The target is a phage tail protein from Snodgrassella.

Target sequence: MDIFNRDWIPDRDMGVEDSSDAVKVIQFGGGVVQLIPLRAGSPLKVYSLAFTRKPATIKAIEDFLNQHTGKRFLWEPPLENRQIIVIHSDKSIKKTGFEDVLSVKFTEVAI

Starting binder, a 67-residue minibinder: SNDEQDIRVYIYRSQHMIDYLEENGADPEKLRKYKRIKRELQKLKAPYTPEQSEQVARLIREFKELQ

Computed backbone of the complex, before any changes:
């Protein structure tokens, strides 16, 4: 399993949220609700990332992601001191000529 | 912390500016300022004090003002 390059540090304003399927909502009559977690332990995360870098670096990131479309890869989220398995979606690139911006979503997956 | 992430990103962005200015032989005052921003960021080590966090914020503002 390939590793997303540790030098490709995303911009500070990362979005991090729990997976939308982290809990199952069971609704009973009379407005009573029970929440059941769909996964034991901590919920899986979805990361919304942006990379503002020189064009050559953005091209390298793009090439890696294109080679891993529909495939799992390893990633070390900043400041979490752990390596996780992710897939990517929603990649887009804004080319400004001097510094390019790559936006992408990484979704954590279980083994 | 967000400070460590910012430090790492802005070291890379400062280096890009330094490389560009050196290759084009232009604007020695900007070159000196980007080099200083990179050096000051490189000196900072975790854990960061509140004073160091303020320094990171100032260096990033200075970087953006040079753009």
């Amino acid at each position: 399993m390939d590793i997303f390059n540790r030098d490709w540090i995303p911009d500070r304003d990362m979005g991090v949220e729990d997976s939308s399927d982290a809990v199952k909502v069971i609704q009973f009559g009379g407005g009573v609700v029970q929440l059941i977690p769909l996964r034991a332990g901590s919920p899986l995360k979805v990361y919304s990332l942006a990379f503002t870098r020189k064009p050559a670096t953005i091209k390298a990131i793009e090439d890696f992601l294109n080679q891993h479309t529909g495939k799992r890869f390893l990633w070390e989220p900043p400041l979490e001191n752990r390596q996780i398995i992710v897939i990517h979606s929603d990649k887009s690139i804004k080319k400004t000529g001097f510094e390019d911006v790559l936006s992408v979503k990484f979704t954590e997956v279980a083994i | 912390s967000n400070d460590e992430q910012d430090i790492r990103v802005y070291i890379y962005r400062s280096q890009h500016m330094i490389d560009y200015l050196e290759e084009n032989g232009a604007d020695p005052e900007k070159l000196r300022k980007y080099k200083r921003i990179k050096r000051e960021l490189q000196k900072l080590k975790a854990p960061y004090t509140p004073e160091q966090s303020e320094q990171v914020a100032r260096l990033i503002r200075e970087f953006k003002e040079l753009q």

All structures and effects on binding described here are computed predictions, not measurements.

## Step 1: Asp6Gln

Asp6, in the binder's first helix, lies against the target's Arg12 and forms a salt bridge with it. Replacing it with glutamine is predicted to impair binding severely, and the variant has no reliable placement on the target. Glutamine can hydrogen bond but has no charge, so the lost attraction to arginine is a likely contributor. The starting design remains the incumbent.

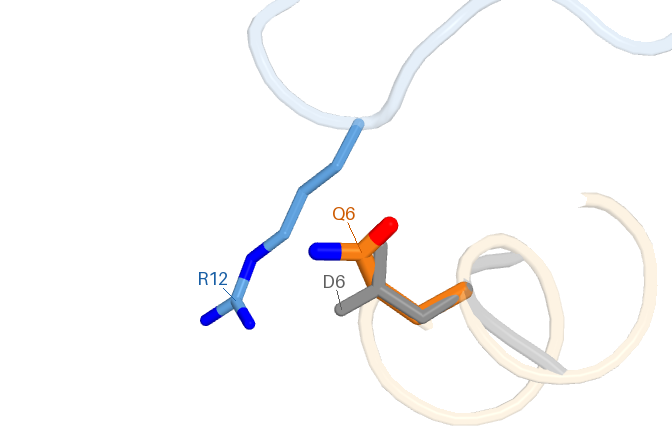
Asp6Gln laid onto the earlier pose near target Arg12, with the old side chain in gray, the new one in orange and target residues in blue. Here and below, any dashes link polar atoms that lie close in one sampled model; the text goes by what most predictions agree on, which may be fewer bonds.

## Step 2: Glu4Arg

The binder's Glu4, on the same helix, has no consistent contact with the target. Arginine here is computed to be highly unfavorable, leaving the binding mode uncertain, and is dropped. No lost contact explains this, though reversing a charge could alter the helix or its wider electrostatics.

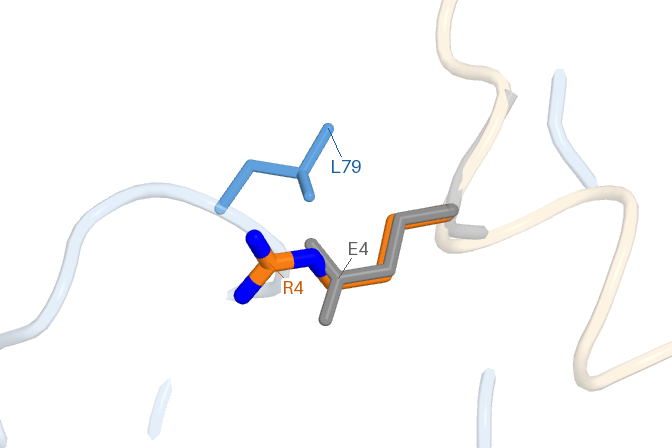
Glu4Arg laid onto the earlier pose, with target Leu79.

## Step 3: Gln5Tyr

Binder Gln5 hydrogen bonds to the backbone of target Pro10 and Asp11 and rests against Arg12 and Pro78. The tyrosine substitution is predicted to be harmful, with no dependable bound structure. Tyrosine may be unable to reach those backbone groups as glutamine does, so Gln5 stays.

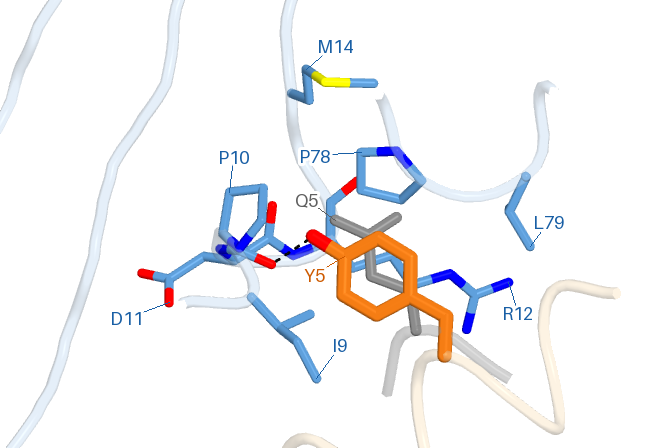
Gln5Tyr among target Ile9, Pro10, Asp11, Arg12, Met14, Pro78 and Leu79.

## Step 4: His16Asp

Further along the helix, His16 sits against the target's Lys54 and Phe98. Swapping it for aspartate is predicted to improve binding greatly, and this variant becomes the incumbent.

Asp16 forms a salt bridge with target Arg53, touches Lys54 and hydrogen bonds to its backbone. An acid probably suits this basic pair well enough to outweigh the like charge of nearby Glu99. Elsewhere, binder Asp19 pairs with target Lys54, binder Gln67 hydrogen bonds to Glu99, and binder Tyr12 meets Ile9. Binder Arg8 loses its hydrogen bond to the target's Arg6 backbone.

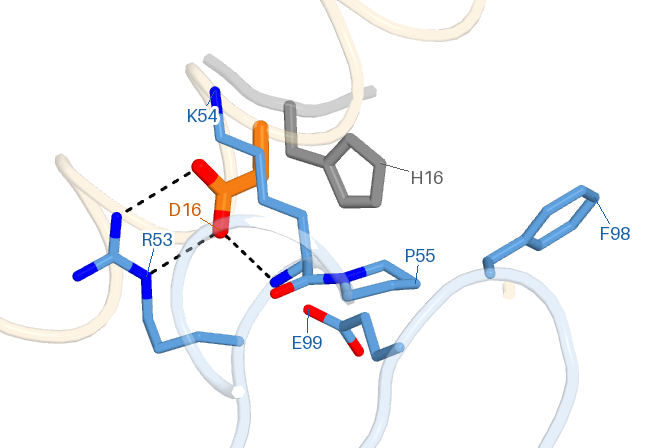
His16Asp with target Arg53, Lys54, Pro55, Phe98 and Glu99.

## Step 5: Ser1Lys

Ser1, at the binder's N-terminus, only grazes target Leu79. Lysine in its place is computed to be unfavorable and is not kept. The new positive charge lands near the target's Arg12, suggesting repulsion.

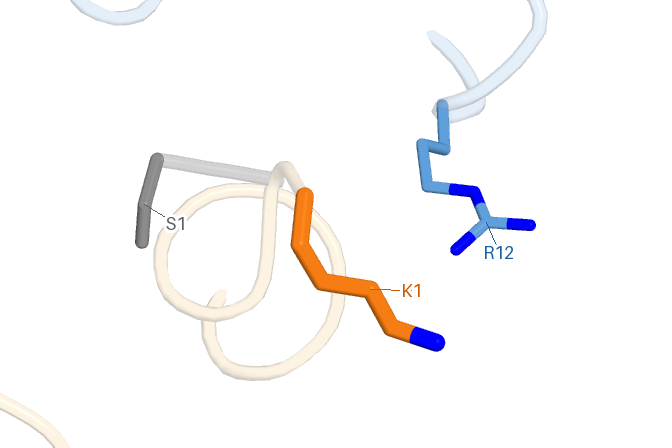
Ser1Lys near target Arg12, with the old binder laid onto the new pose.

## Step 6: Asp16Ser

The incumbent's Asp16 pairs with target Arg53 and engages both Lys54 and its backbone. A change to serine is predicted to be very harmful, and the complex can no longer be modelled with confidence. Serine is small and polar but, like the original histidine, offers no negative charge. That points to the carboxylate as the useful feature, and Asp16 stays.

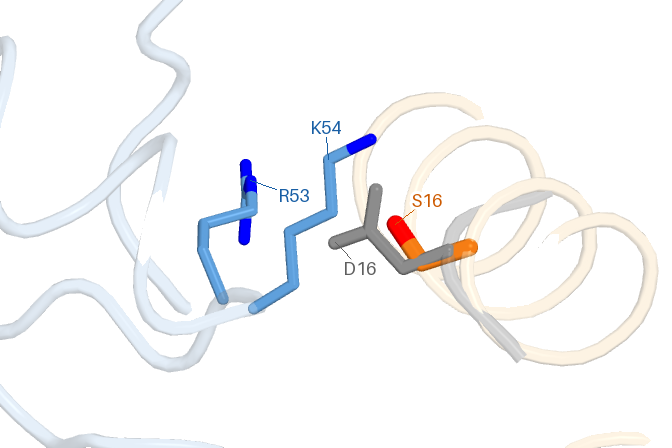
Asp16Ser beside target Arg53 and Lys54.

## Step 7: Gln5Trp

In the incumbent, Gln5 still hydrogen bonds to the target backbone at Pro10 and Asp11 and touches Pro78. Tryptophan is computed to be favorable and joins Asp16 in the new incumbent.

Trp5 keeps a hydrogen bond to the Pro10 backbone and spreads over target Asp11, Arg12, Met14, Pro78 and Leu79. The indole seems well suited to this site, combining an NH donor with a broad face for the nonpolar residues. Tyrosine's result suggests that not just any aromatic ring will do, although it was tried before Asp16 was present.

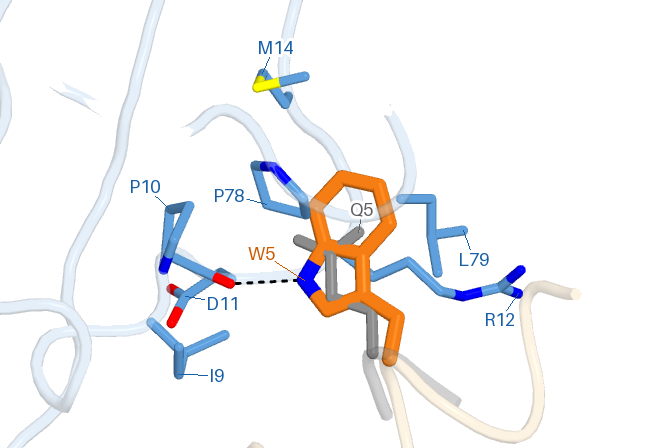
Gln5Trp among target Ile9, Pro10, Asp11, Arg12, Met14, Pro78 and Leu79.

## Step 8: Gln67Arg

The binder's C-terminal Gln67 hydrogen bonds to target Glu99. Arginine is predicted to be harmless but brings no gain, so the incumbent is unchanged. Arg67 lies against Glu99 and forms a salt bridge. At a chain end that may be mobile and exposed to water, this could be worth little more than the bond it replaces.

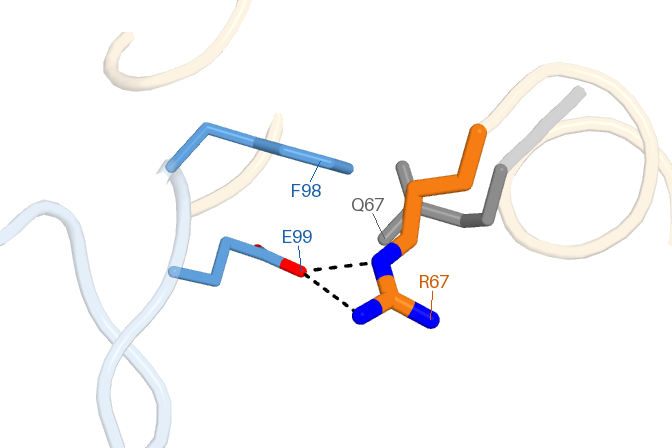
Gln67Arg with target Phe98 and Glu99.

## Step 9: Arg8Tyr

In the current incumbent, Arg8 again hydrogen bonds to the target's Arg6 backbone, and it leans on Ile9. Substituting tyrosine is predicted to impair binding, so Arg8 is retained. The ring still touches Ile9, but the hydrogen bond disappears and binder Val9 loses its own contact with Ile9. A long, flexible donor probably fits this target loop better than a rigid ring.

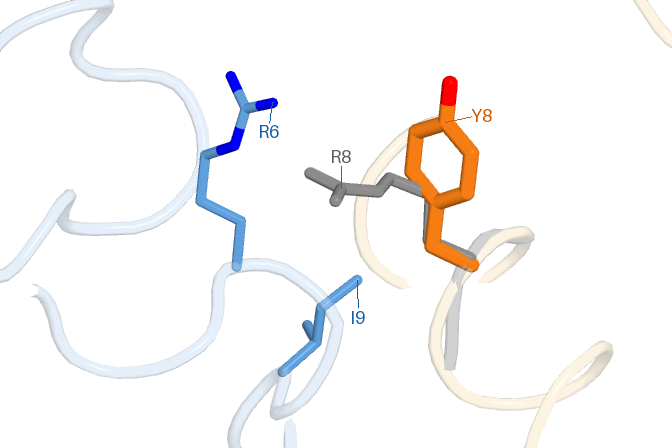
Arg8Tyr beside target Arg6 and Ile9.

## Step 10: Asp6Phe

Binder Asp6, still resting on target Arg12 and paired with its charge, now becomes phenylalanine. The substitution is computed to be unfavorable and is set aside.

Phe6 lies against Arg12 without a salt bridge. Binder Asn2 trades its packing on Arg12 for a hydrogen bond, and binder Glu4 loses a contact it had acquired with target Leu79. The phenyl ring apparently recovers too little to pay for the missing charge.

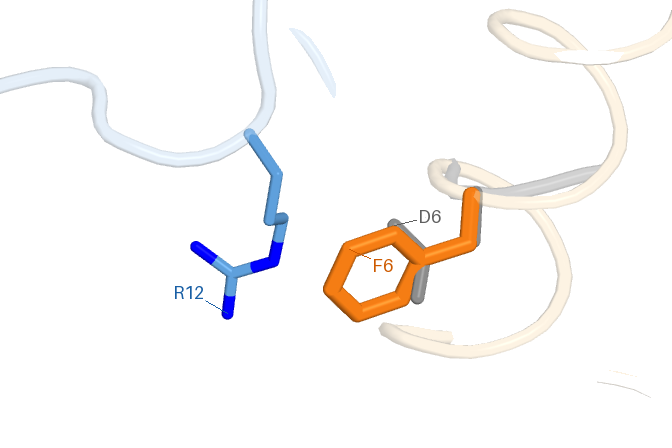
Asp6Phe against target Arg12.

## Step 11: Asn2Ile

Asn2, at the start of the binder's helix, also lies against target Arg12. Isoleucine is predicted to leave binding about the same and is not adopted. Ile2 keeps that contact, while binder Glu4 comes away from target Leu79. In this design, simple contact with Arg12 seems achievable with either a polar or a nonpolar side chain.

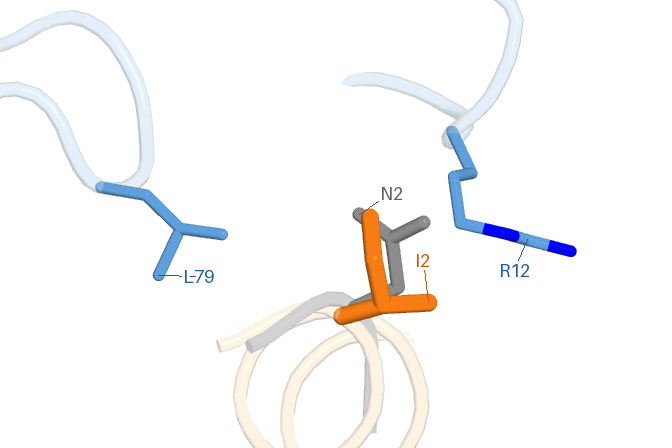
Asn2Ile with target Arg12 and Leu79.

## Step 12: Arg13Asn

Binder Arg13 runs along the target's Thr52 and forms a salt bridge with Glu99. Asparagine here is predicted to be severely harmful, with no trustworthy docking arrangement. Being short and neutral, it presumably supplies neither the reach nor the charge that Glu99 calls for. Arg13 stays.

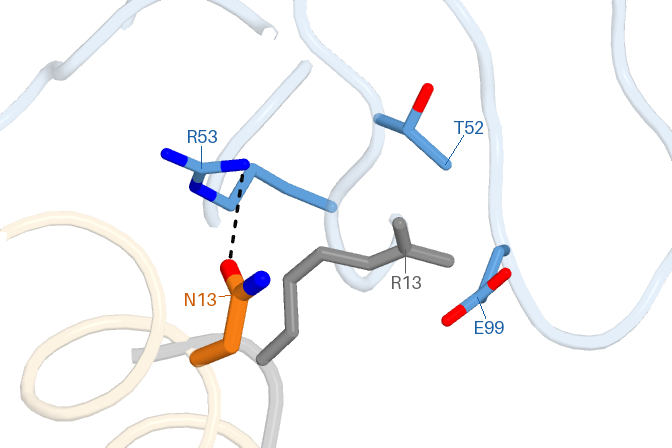
Arg13Asn near target Thr52, Arg53 and Glu99.

## Step 13: Val9Tyr

The binder's Val9 touches the target's Ile9. Enlarging it to tyrosine is predicted to be helpful, making this variant the incumbent.

Tyr9 extends across target Ile9, Pro10 and Asp11 and hydrogen bonds to Asp11. Binder Asn2 gains hydrogen bonds to target Arg12, including a backbone one, and binder Arg13 gains one to the Thr52 backbone. In exchange, binder Glu4 leaves Leu79 and Trp5 leaves Asp11. The gain plausibly comes from covering more of the target loop while tying onto it with a polar tip.

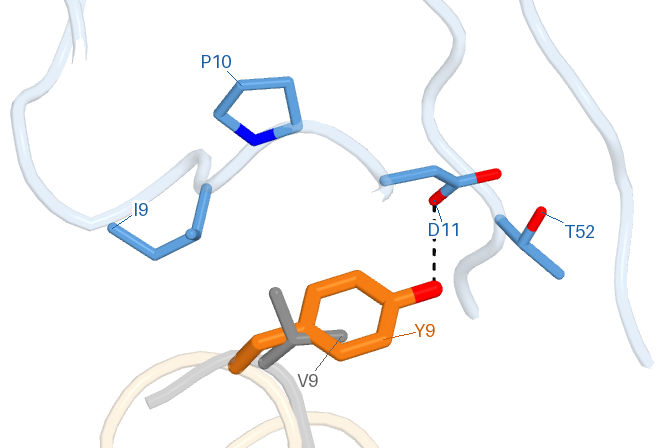
Val9Tyr with target Ile9, Pro10, Asp11 and Thr52.

## Step 14: Arg13His

Arg13 now hydrogen bonds to the target's Thr52 backbone as well as touching Thr52 and pairing with Glu99. Histidine is computed to be strongly unfavorable and is discarded.

His13 keeps the backbone bond and touches target Arg53, but the salt bridge is gone. Binder Tyr12 trades packing on Arg53 for a backbone hydrogen bond, binder Asp16 bonds to target Thr57, and binder Asn2 loses its hydrogen bonds to Arg12. Like asparagine, histidine is shorter than arginine and largely uncharged, so both results suggest a need for a positive charge that reaches Glu99.

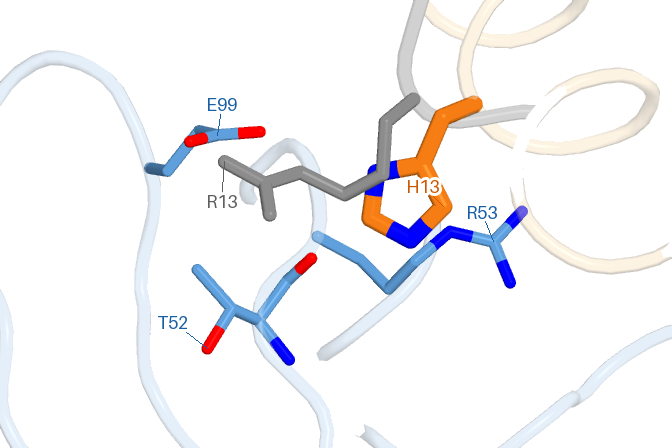
Arg13His with target Thr52, Arg53 and Glu99.

## Step 15: Asp6Trp

Asp6, the binder's salt-bridge partner for target Arg12, is replaced by tryptophan. The substitution is predicted to be roughly neutral, and the incumbent keeps its aspartate.

Trp6 packs against target Arg12 and Pro78, and binder Trp5 picks up target Arg6, Ile9 and Glu76. Meanwhile, binder Asn2 loses its hold on Arg12. The added packing may offset the lost salt bridge in a way that glutamine and phenylalanine could not, though those were tried in earlier designs.

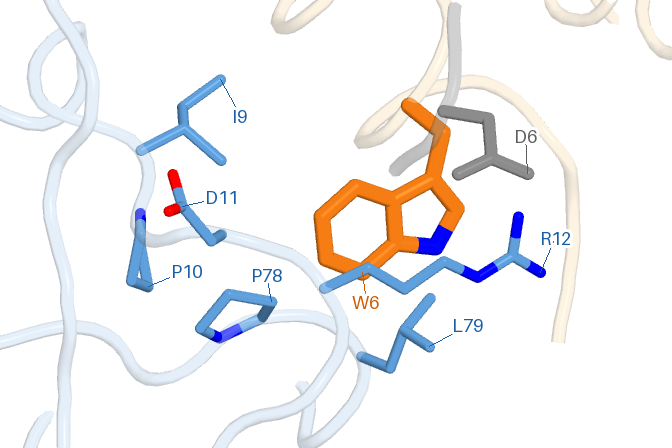
Asp6Trp with target Ile9, Pro10, Asp11, Arg12, Pro78 and Leu79.

## Step 16: Tyr12Phe

Binder Tyr12 hydrogen bonds to target Asp7 and lies against Asp7, Ile9 and Arg53. Removing its hydroxyl is computed to make little difference, and Tyr12 remains. Phe12 preserves the packing without the hydrogen bond, suggesting that the ring does most of the work here.

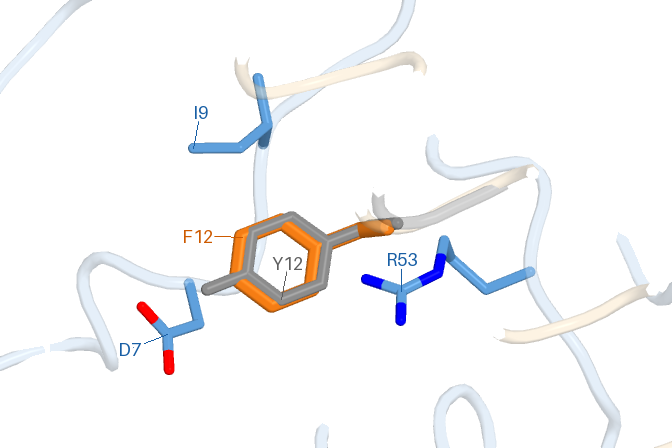
Tyr12Phe among target Asp7, Ile9 and Arg53.

## Step 17: Tyr9Phe

Binder Tyr9 covers target Ile9, Pro10 and Asp11 and hydrogen bonds to Asp11. Changing it to phenylalanine is predicted to impair binding sharply, so Tyr9 stays.

Phe9 touches the same residues but cannot make the hydrogen bond. Binder Trp5 returns to Asp11, and the bonds from binder Asn2 to target Arg12 and from binder Arg13 to the Thr52 backbone vanish. Those bonds arrived with Tyr9, so its hydroxyl may help seat the whole helix. The same small deletion can have very different predicted costs one helical turn apart.

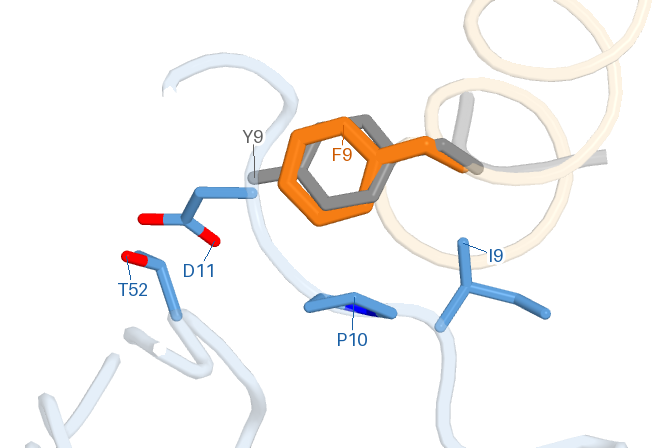
Tyr9Phe with target Ile9, Pro10, Asp11 and Thr52.

## What this target wants

The best design carries His16Asp, Gln5Trp and Val9Tyr. It is predicted to bind far better than the starting design, with a confidently modelled interface.

Final binder: SNDEWDIRYYIYRSQDMIDYLEENGADPEKLRKYKRIKRELQKLKAPYTPEQSEQVARLIREFKELQ

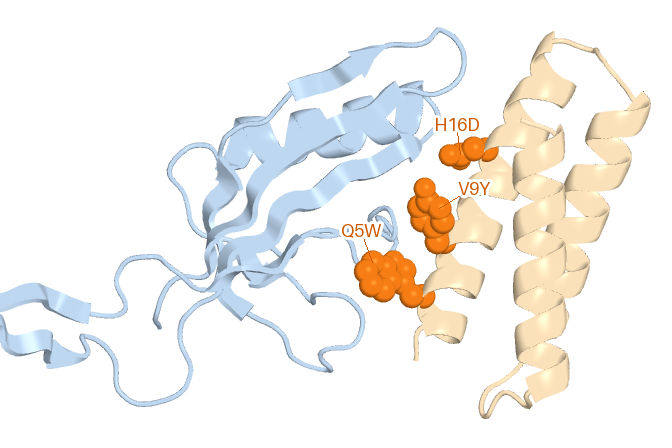
The final complex, with the target in pale blue, the binder in pale orange and the side chains that differ from the start as orange spheres.

The binder's first helix carries nearly the whole interface. Toward its N-terminal end, the predictions favor large rings that also donate hydrogen bonds. Trp5 covers the target's Met14, Pro78 and Leu79 while bonding to the Pro10 backbone, and Tyr9 spans Ile9 to Asp11 with its hydroxyl on Asp11. At binder position 12, either tyrosine or phenylalanine serves.

Around these rings, the predictions favor complementary charge and polar reach. They prefer aspartate at 16 for target Arg53 and Lys54, arginine at 13 for Glu99, and arginine at 8 for the Arg6 backbone. Aspartate at 6 suits target Arg12, with tryptophan the only tested alternative to match it. Binder Asp19 on target Lys54, and Met17 and Tyr20 on Phe98, extend the modelled interface but were never varied. Positions 2 and 67 each tolerated the substitution tried.

The predictions argue against adding positive charge at binder positions 1 and 4, neutralizing 13 or 16, and removing the hydroxyl at 9. They also disfavor glutamine or phenylalanine at 6 and tyrosine at 5 or 8, so aromatic bulk needs to be matched to its particular site.